# Reshaping a helical minibinder against an antirestriction protein

The surface that the binder covers is a short helical stretch and the loop beside it, on an antirestriction protein from Pseudomonadota. Leucines, prolines and a phenylalanine form a nonpolar patch there, bordered by lysines and a glutamine. All structures and binding outcomes here are computed predictions, not measurements.

Target sequence: MASITATLVPEHQRLLITPKLFKQYFPFKIEPVVYYFARHLCKDYHGAYWHFYTLSNGGFYIAPDSAEPFSFISENGHEGQVSADAFGLVVSLYAYSHLSFSDNPELSKLCSAHYHALREFALEHGEAMAISRAID

Starting binder, 63 residues: MYTLEELLEMAEEALDNGKSILFIKYYFSKAFVYIDENSEDKEEDEREALEFYKELMERRKNR

Structure prediction before any mutation:
Amino acid sequence: MASITATLVPEHQRLLITPKLFKQYFPFKIEPVVYYFARHLCKDYHGAYWHFYTLSNGGFYIAPDSAEPFSFISENGHEGQVSADAFGLVVSLYAYSHLSFSDNPELSKLCSAHYHALREFALEHGEAMAISRAID
Amino acid sequence: MYTLEELLEMAEEALDNGKSILFIKYYFSKAFVYIDENSEDKEEDEREALEFYKELMERRKNR
């Protein structure tokens, strides 16, 4: 039995690590789409500093640096409130799901793999039920 | 297909032409992919590229 652990990426290592995970696609595809979903799902979101996390199963997500909870409305109309960390998981999953349908097969495969790895971490998260409802 | 030196020059040109930081990050992302696929001494090339990135970010901050 192995728990999936998350490790904070030091800011000075972000540009070394993200190409290993996402090739050239992180700055123009992955990161902006995460921020799009942050704005789309949470009307009160107006920007934040974000932490980057690698997962022991090869996954990755980003999450806002905030002590305050985030109120969101999922695309299926479910309303909820989650921690900043769980909000980051949700919007990262939305971004990976969206990009897995890209016409670019390399990007599609990368995001499908990251979706599944992050989904496994989300099942172990303390807010797993709220996350599950948000990504339904 | 661009070499490592060409990609780093494109990143510097993006800075000099006032393009958004996303272009600088994009060219460095391609540079790190190139290093991973082609370099004989990957750790040294990664270290040098990161130092150049830091230099460009300091120049950007100070303009």
């Amino acid at each position: 039995m192995a728990s999936i652990t998350a490790t904070l990426v030091p800011e000075h290592q972000r540009l070394l690590i993200t190409p290993k995970l996402f090739k050239q696609y992180f700055p123009f595809k992955i990161e902006p789409v995460v921020y799009y979903f942050a704005r789309h799902l949470c009307k009160d979101y107006h920007g934040a500093y974000w932490h980057f996390y690698t997962l022991s199963n090869g996954g990755f997500y980003i999450a806002p640096d905030s002590a305050e909870p985030f109120s969101f409305i999922s695309e299926n109309g479910h309303e909820g409130q989650v921690s900043a960390d769980a909000f980051g998981l949700v919007v990262s999953l939305y971004a990976y799901s969206h990009l897995s349908f890209s016409d670019n097969p390399e990007l599609s495969k990368l995001c499908s793999a990251h979706y599944h790895a992050l989904r496994e971490f989300a099942l172990e998260h303390g807010e797993a039920m709220a996350i599950s409802r948000a990504i339904d | 297909m661009y070499t490592l030196e060409e990609l780093l020059e494109m990143a510097e040109e993006a800075l000099d032409n006032g393009k958004s930081i996303l272009f600088i990050k994009y060219y460095f992302s391609k540079a790190f992919v190139y290093i991973d696929e082609n370099s004989e001494d990957k750790e040294e090339d990664e270290r040098e590229a990161l130092e150049f990135y830091k230099e460009l970010m300091e120049r950007r901050k100070n303009r």

Binder helix 2 lies across target L15, L16 and P19 and reaches the target loop at K23, Q24, P27 and F28. Helix 3 adds packing on the two leucines and a salt bridge to target K20. Each round makes replacements in the working design, the best binder so far.

## Round 1: S to V at position 29, E to F at position 46, L to W at position 50

Built from the starting design, this variant is predicted to be the weaker binder. Originally, binder S29 rests on target P19, E46 packs against target L16 and pairs with K20, and L50 grazes target H12 and L16. The replacements remove a charge and add bulk, but the variant cannot be placed reliably, so the cause stays open. The starting design stays.

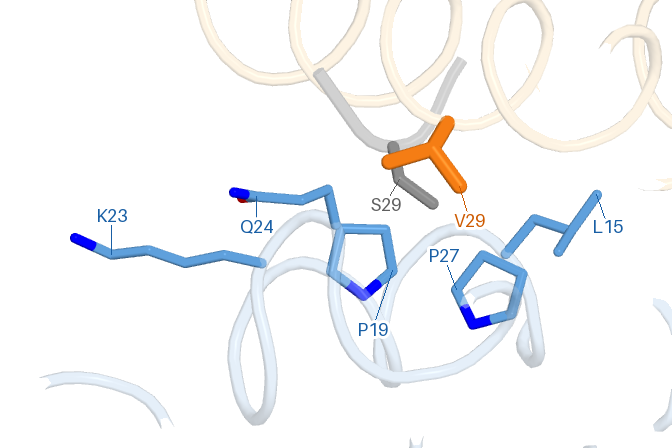
S to V at position 29 near target L15, P19 and Q24, with the old side chain gray, the new one orange and target residues blue. Only one of the repeated predictions is pictured each time, with dashes for its possible hydrogen bonds; the text counts only contacts that most of the models share.

## Round 2: L to V at position 22, E to N at position 37, Y to Q at position 53

Under these replacements, the modelled interface becomes weaker. Binder L22 had packed against target P27 and F28, E37 had paired with target K23, and Y53 had touched target L15. Asparagine cannot keep a salt bridge, and glutamine offers less nonpolar surface. Without a dependable pose, these remain possible explanations only. Nothing is kept.

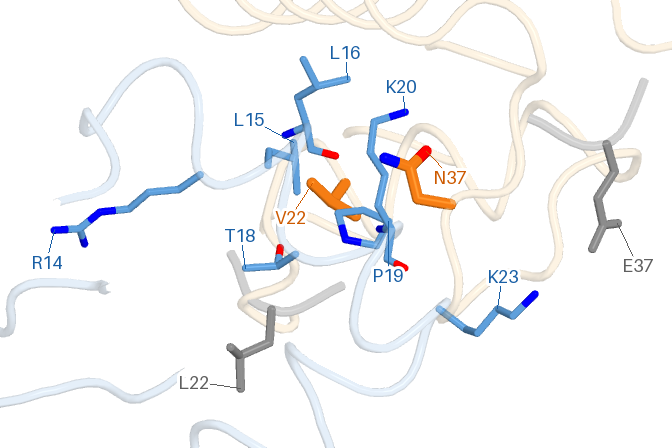
E to N at position 37 and L to V at position 22, laid onto the earlier design's pose, with target L15, P19, K20 and K23.

## Round 3: L to A at position 22, K to N at position 54

With this pair, binding is expected to increase greatly relative to the working design. Binder A22 keeps target F28 but lets go of P27, while position 54 has no steady contact before or after. Elsewhere, binder K25 gains target L15 and binder E46 loses target L16. A smaller residue at 22 may let helix 2 settle better against the loop, though neither replacement is tested alone. Both carry forward.

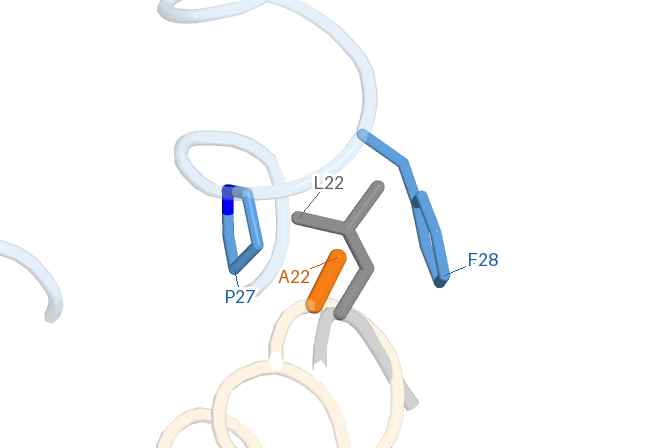
L to A at position 22, with target P27 and F28.

## Round 4: F to W at position 28, E to D at position 37

The model estimates that these replacements sharply diminish binding. Binder W28 still meets target L15, but D37 loses the salt bridge to target K23, plausibly because aspartate is one carbon shorter. Binder K25 and F32 also lose target L15, and S29 loses target P19, although F32 picks up target K20. The larger ring may disturb its neighbours, but its effect cannot be separated from that of the lost bridge. Both are dropped.

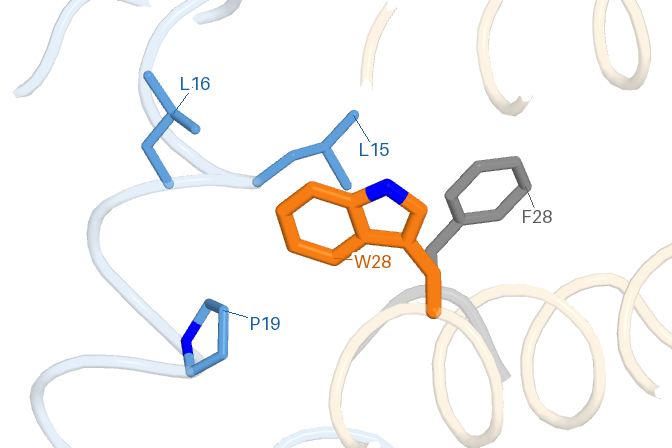
F to W at binder position 28, with target L15, L16 and P19.

## Round 5: Y to Q at position 26

Introducing this replacement greatly decreases predicted affinity. Binder Y26 lies against target Q24 and F28, whereas the glutamine variant has no trustworthy pose. The tyrosine ring probably gives the loop a broad, flat surface that a flexible amide cannot supply. Y26 stays.

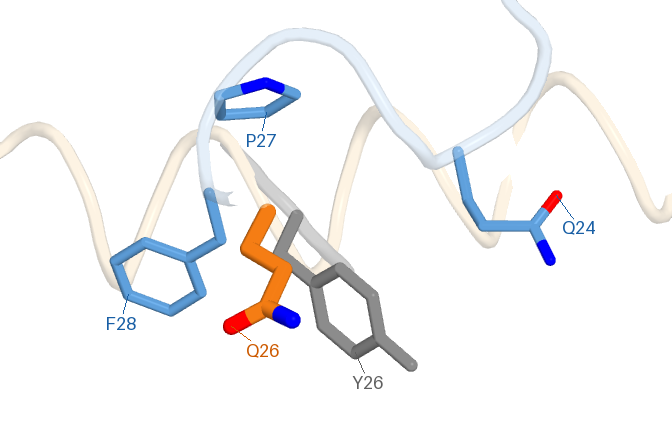
Y to Q at position 26, with target Q24, P27 and F28.

## Round 6: S to W at position 29

This variant is predicted to bind the target far worse. Binder S29 sits against target P19 and Q24, midway along the contact face of helix 2. With tryptophan, no reliable arrangement emerges, which suggests there is too little room for a large ring. The working design is unchanged.

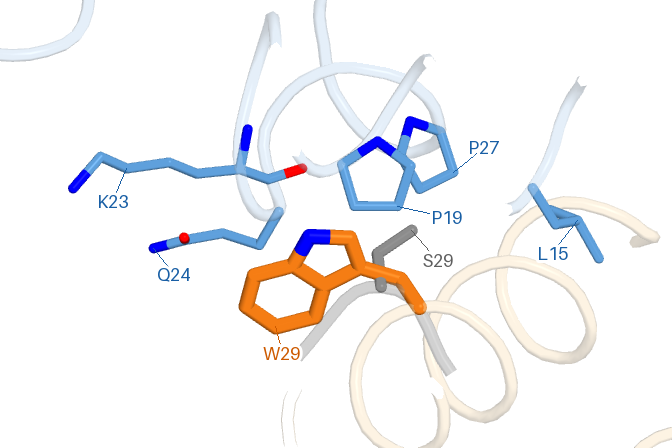
S to W at position 29, with target L15, P19, Q24 and P27.

## Round 7: S to V at position 29, Y to I at position 53

Made from the working design, this variant is computed to be much the weaker binder. It alters the serine that meets target P19 and Q24 and the tyrosine that meets target L15, and its own placement is uncertain. Both new side chains branch close to the backbone, which suits helices less well and can crowd tight sites. Either could be responsible, and neither is kept.

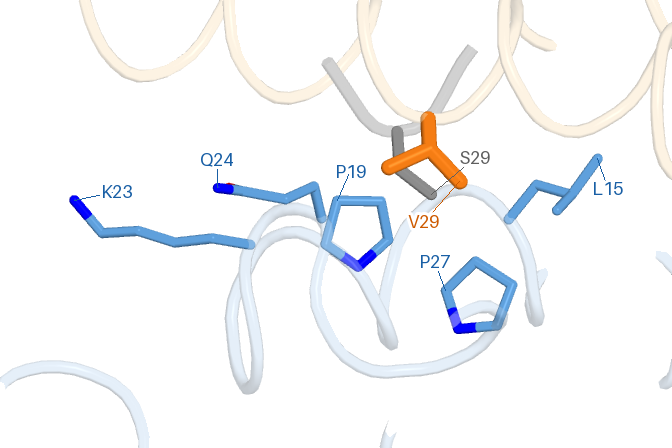
S to V at position 29, with target L15, P19, K23 and Q24.

## Round 8: F to A at position 28, K to R at position 61

Under these replacements, the interface is predicted to become stronger. Binder A28 only brushes target L15, where the phenylalanine had packed, and position 61 has no steady contact either way. Binder K25 trades target L15 for a salt bridge with target E31, A22 gains target P27, and S29 gains target L15. Binder K30 and F32 lose target Q24 and P19, respectively. Removing the ring may let its neighbours seat better, though the arginine could also contribute. Both join the working design.

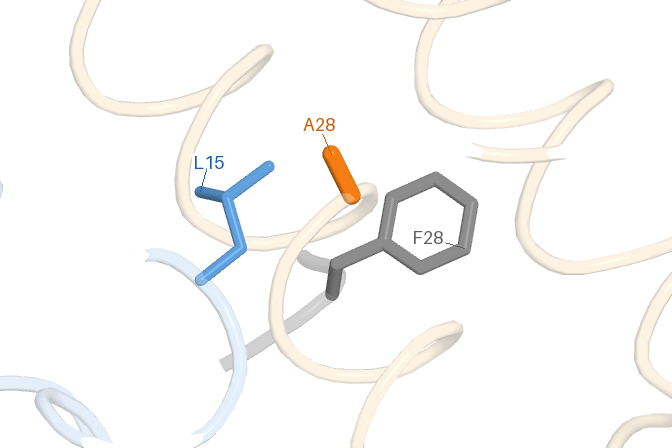
F to A at binder position 28, with target L15.

## Round 9: K to P at position 25

With proline here, binding is expected to fall far below that of the working design. The lysine that paired with target E31 is gone, and no dependable pose remains. Proline also lacks a backbone amide hydrogen, so it may distort helix 2 as well as removing the charge. K25 stays.

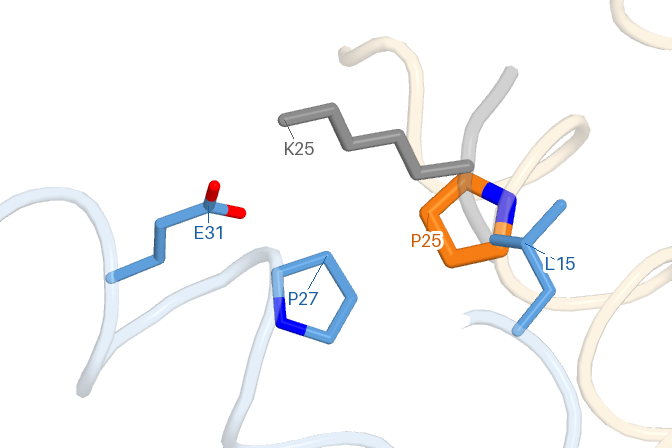
K to P at position 25, laid onto the earlier design's pose, with target L15, P27 and E31.

## Round 10: A to Y at position 22, S to Y at position 29

The model estimates that the two tyrosines greatly diminish binding. Binder Y22 keeps target F28 but loses P27. Y29 reaches beyond the serine's partners, target L15 and P19, to T18, K23, Q24 and P27, and hydrogen bonds to the target backbone at T18 and K23.

The binder shifts, however. Its E46 gains target L16 and K20, but F23 loses target F28, K25 loses target E31, and Y26 loses target Q24. The added bulk appears to buy local contacts at the expense of established ones. Neither replacement is kept.

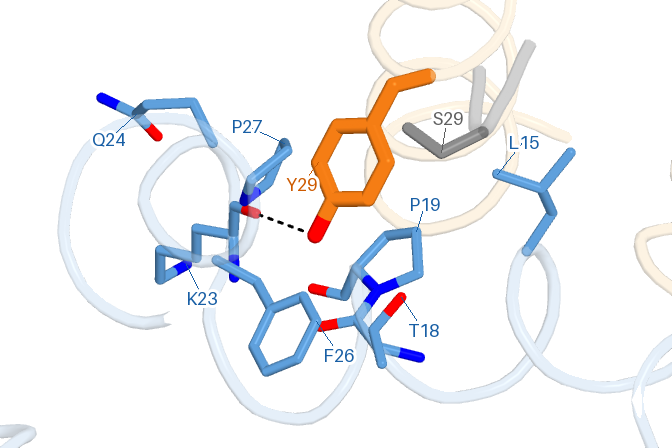
S to Y at position 29, with target L15, T18, P19, K23, Q24 and P27.

## Round 11: K to N at position 25, N to K at position 54

Introducing this pair decreases predicted affinity. Binder N25 touches target P27 instead of pairing with E31, and the restored K54 packs against target H12, where asparagine had grazed E11. Helix 2 both gains and loses packing elsewhere. The missing salt bridge is a plausible cost, but this round does not isolate it. The working design stands.

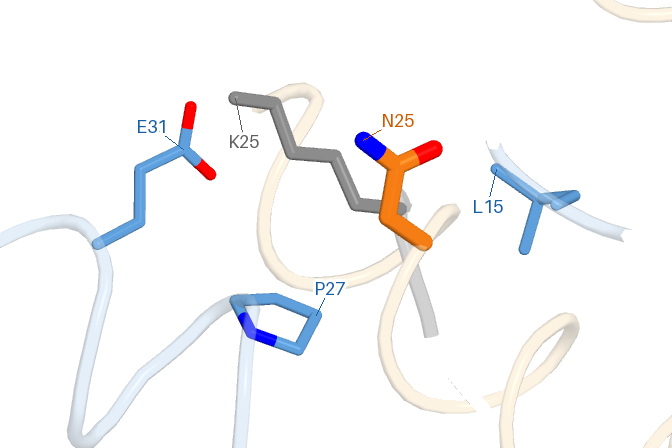
K to N at position 25, with target L15, P27 and E31.

## Round 12: E to K at position 12, V to I at position 33

This variant is predicted to bind about as well as the working design. Binder position 12, on helix 1, makes no steady target contact with either charge, and I33 rests on target P19 just as valine does. The unchanged contacts fit the level outcome, and the pair is not adopted.

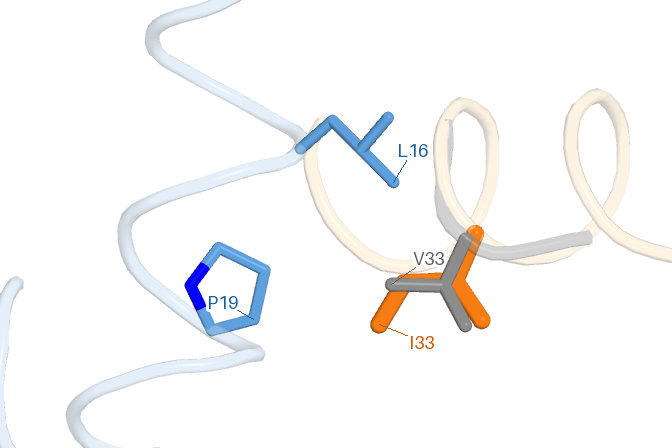
V to I at position 33, with target L16 and P19.

## Round 13: F to V at position 23

Built from the working design, this variant is predicted to be a far weaker binder. Binder V23 still touches target F28, and S29 even gains a hydrogen bond to the backbone of target L15, so the contacts alone do not explain the drop. Valine may cover the target's ring less fully than phenylalanine does. F23 stays.

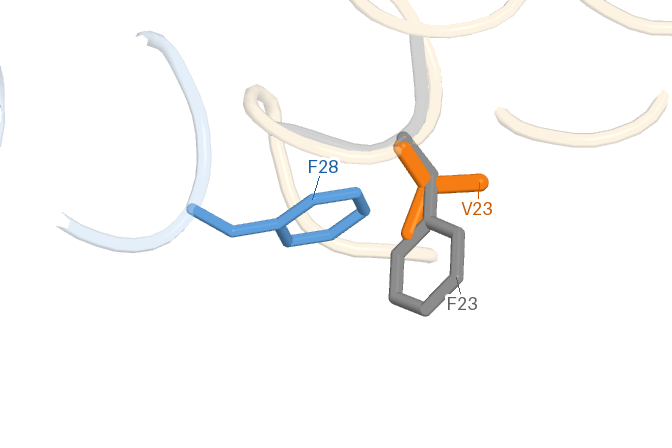
F to V at position 23, with target F28.

## Round 14: F to Y at position 23, F to L at position 32, D to A at position 36

Under these replacements, the modelled interface becomes much weaker. Binder Y23 keeps target F28, while L32 keeps target L15 and exchanges L16 for P19. A36 gives up the aspartate's packing on target L16 and its salt bridge with K20. Amid other rearrangements, binder K25 also parts from target E31. Losing these charge pairs may matter, but no single replacement can be blamed. All are dropped.

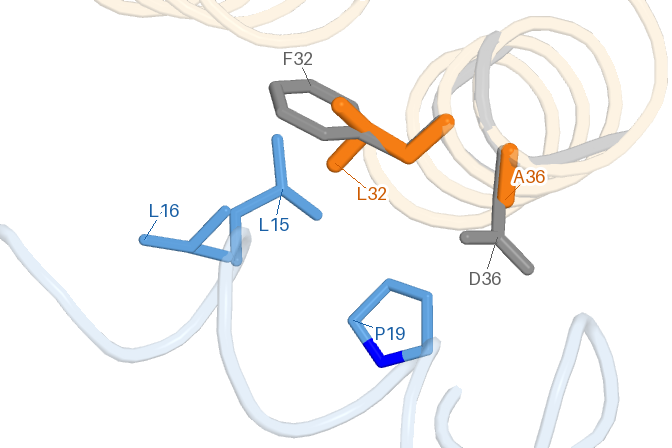
F to L at position 32 and D to A at position 36, with the old binder laid onto the new pose beside target L15, L16 and P19.

## Round 15: Y to F at position 53

With this replacement, binding is expected to rise far above that of the working design. Only a hydroxyl is removed, and binder F53 merely skims target L15, where tyrosine had packed. The pose shifts: binder K25 and A28 now pack against target L15, and F32 regains target P19. Meanwhile, binder A22, S29 and V33 lose target P27, L15 and P19, respectively. The benefit probably comes from reseating the binder, since the ring's own contact lessens. F53 carries forward.

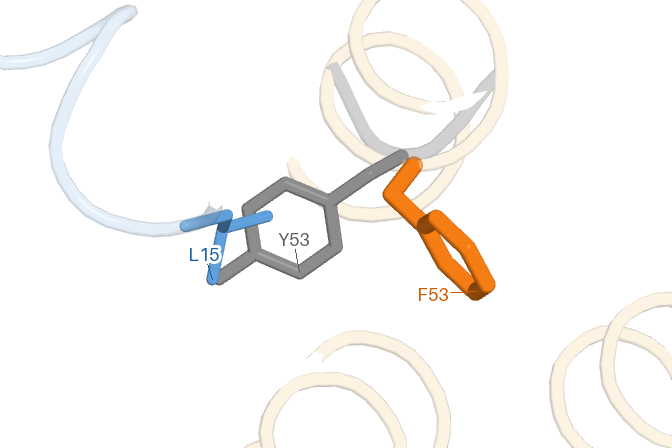
Y to F at position 53, with the old binder laid onto the new pose beside target L15.

## Round 16: L to V at position 50

The model estimates that this replacement strongly diminishes binding. Binder L50 spans target L15 and L16, whereas V50 reaches only L16. Both side chains are nonpolar, so leucine's extra reach is the likely difference. L50 stays.

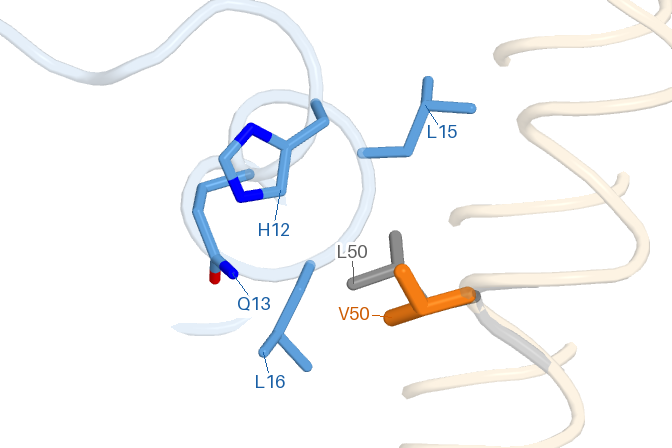
L to V at position 50, with target H12, Q13, L15 and L16.

## Round 17: E to K at position 12, K to L at position 30, V to I at position 33

Introducing these replacements increases predicted affinity. Binder L30 packs against target Q24, which lysine had only grazed, and I33 adds target Q24 to valine's contact with K23. Binder K12 has no steady partner. The replacements at 12 and 33 were neutral together in round 12, which points toward L30, although the pose has shifted since then. All three are kept.

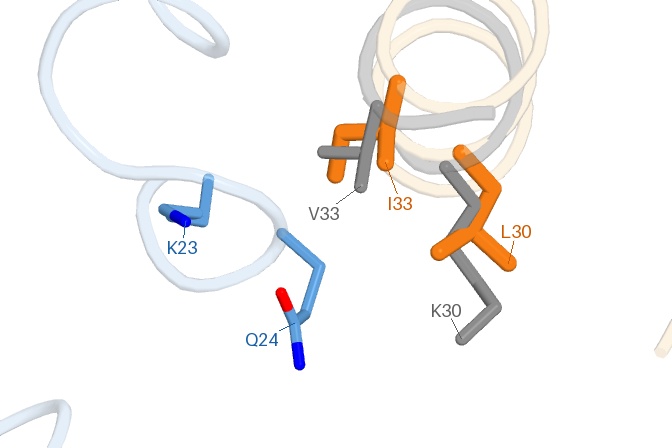
V to I at position 33 and K to L at position 30, with target K23 and Q24.

## The final design

The round 17 variant is the best overall, with a confidently modelled interface and far better predicted binding than the start. Its new residues are K12, A22, A28, L30, I33, F53, N54 and R61.

Final sequence: MYTLEELLEMAKEALDNGKSIAFIKYYASLAFIYIDENSEDKEEDEREALEFFNELMERRRNR

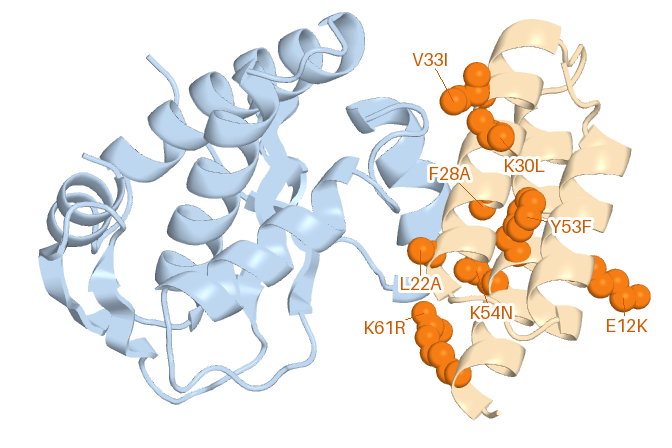
The whole final complex, with the target pale blue, the binder pale orange and side chains that differ from the start as orange spheres.

## What this target wants from a binder

The predictions favor a largely nonpolar helix 2 that mixes large and small side chains. At the target loop, they favor binder F23 and Y26 against target F28, with aliphatic L30 and I33 beside target Q24. Over target L15 and L16, binder F32 and L50 carry the packing, helped by M57 on L15. Phenylalanine is preferred to tyrosine at binder position 53. The better designs have small residues at binder positions 22, 28 and 29, though only 29 is tested alone.

Around this patch, the favored design matches charges: binder K25 with target E31, E46 with target K20, and R61 with target E11. Binder N54 adds a hydrogen bond to the backbone of target H12. The separate worth of these polar contacts is untested.

The predictions disfavor added bulk at binder position 29, proline at 25, loss of the ring at 23 or 26, and a shorter side chain at 50. They favor side chains that let both helices fit the surface together over one large residue that gathers contacts while displacing its neighbours.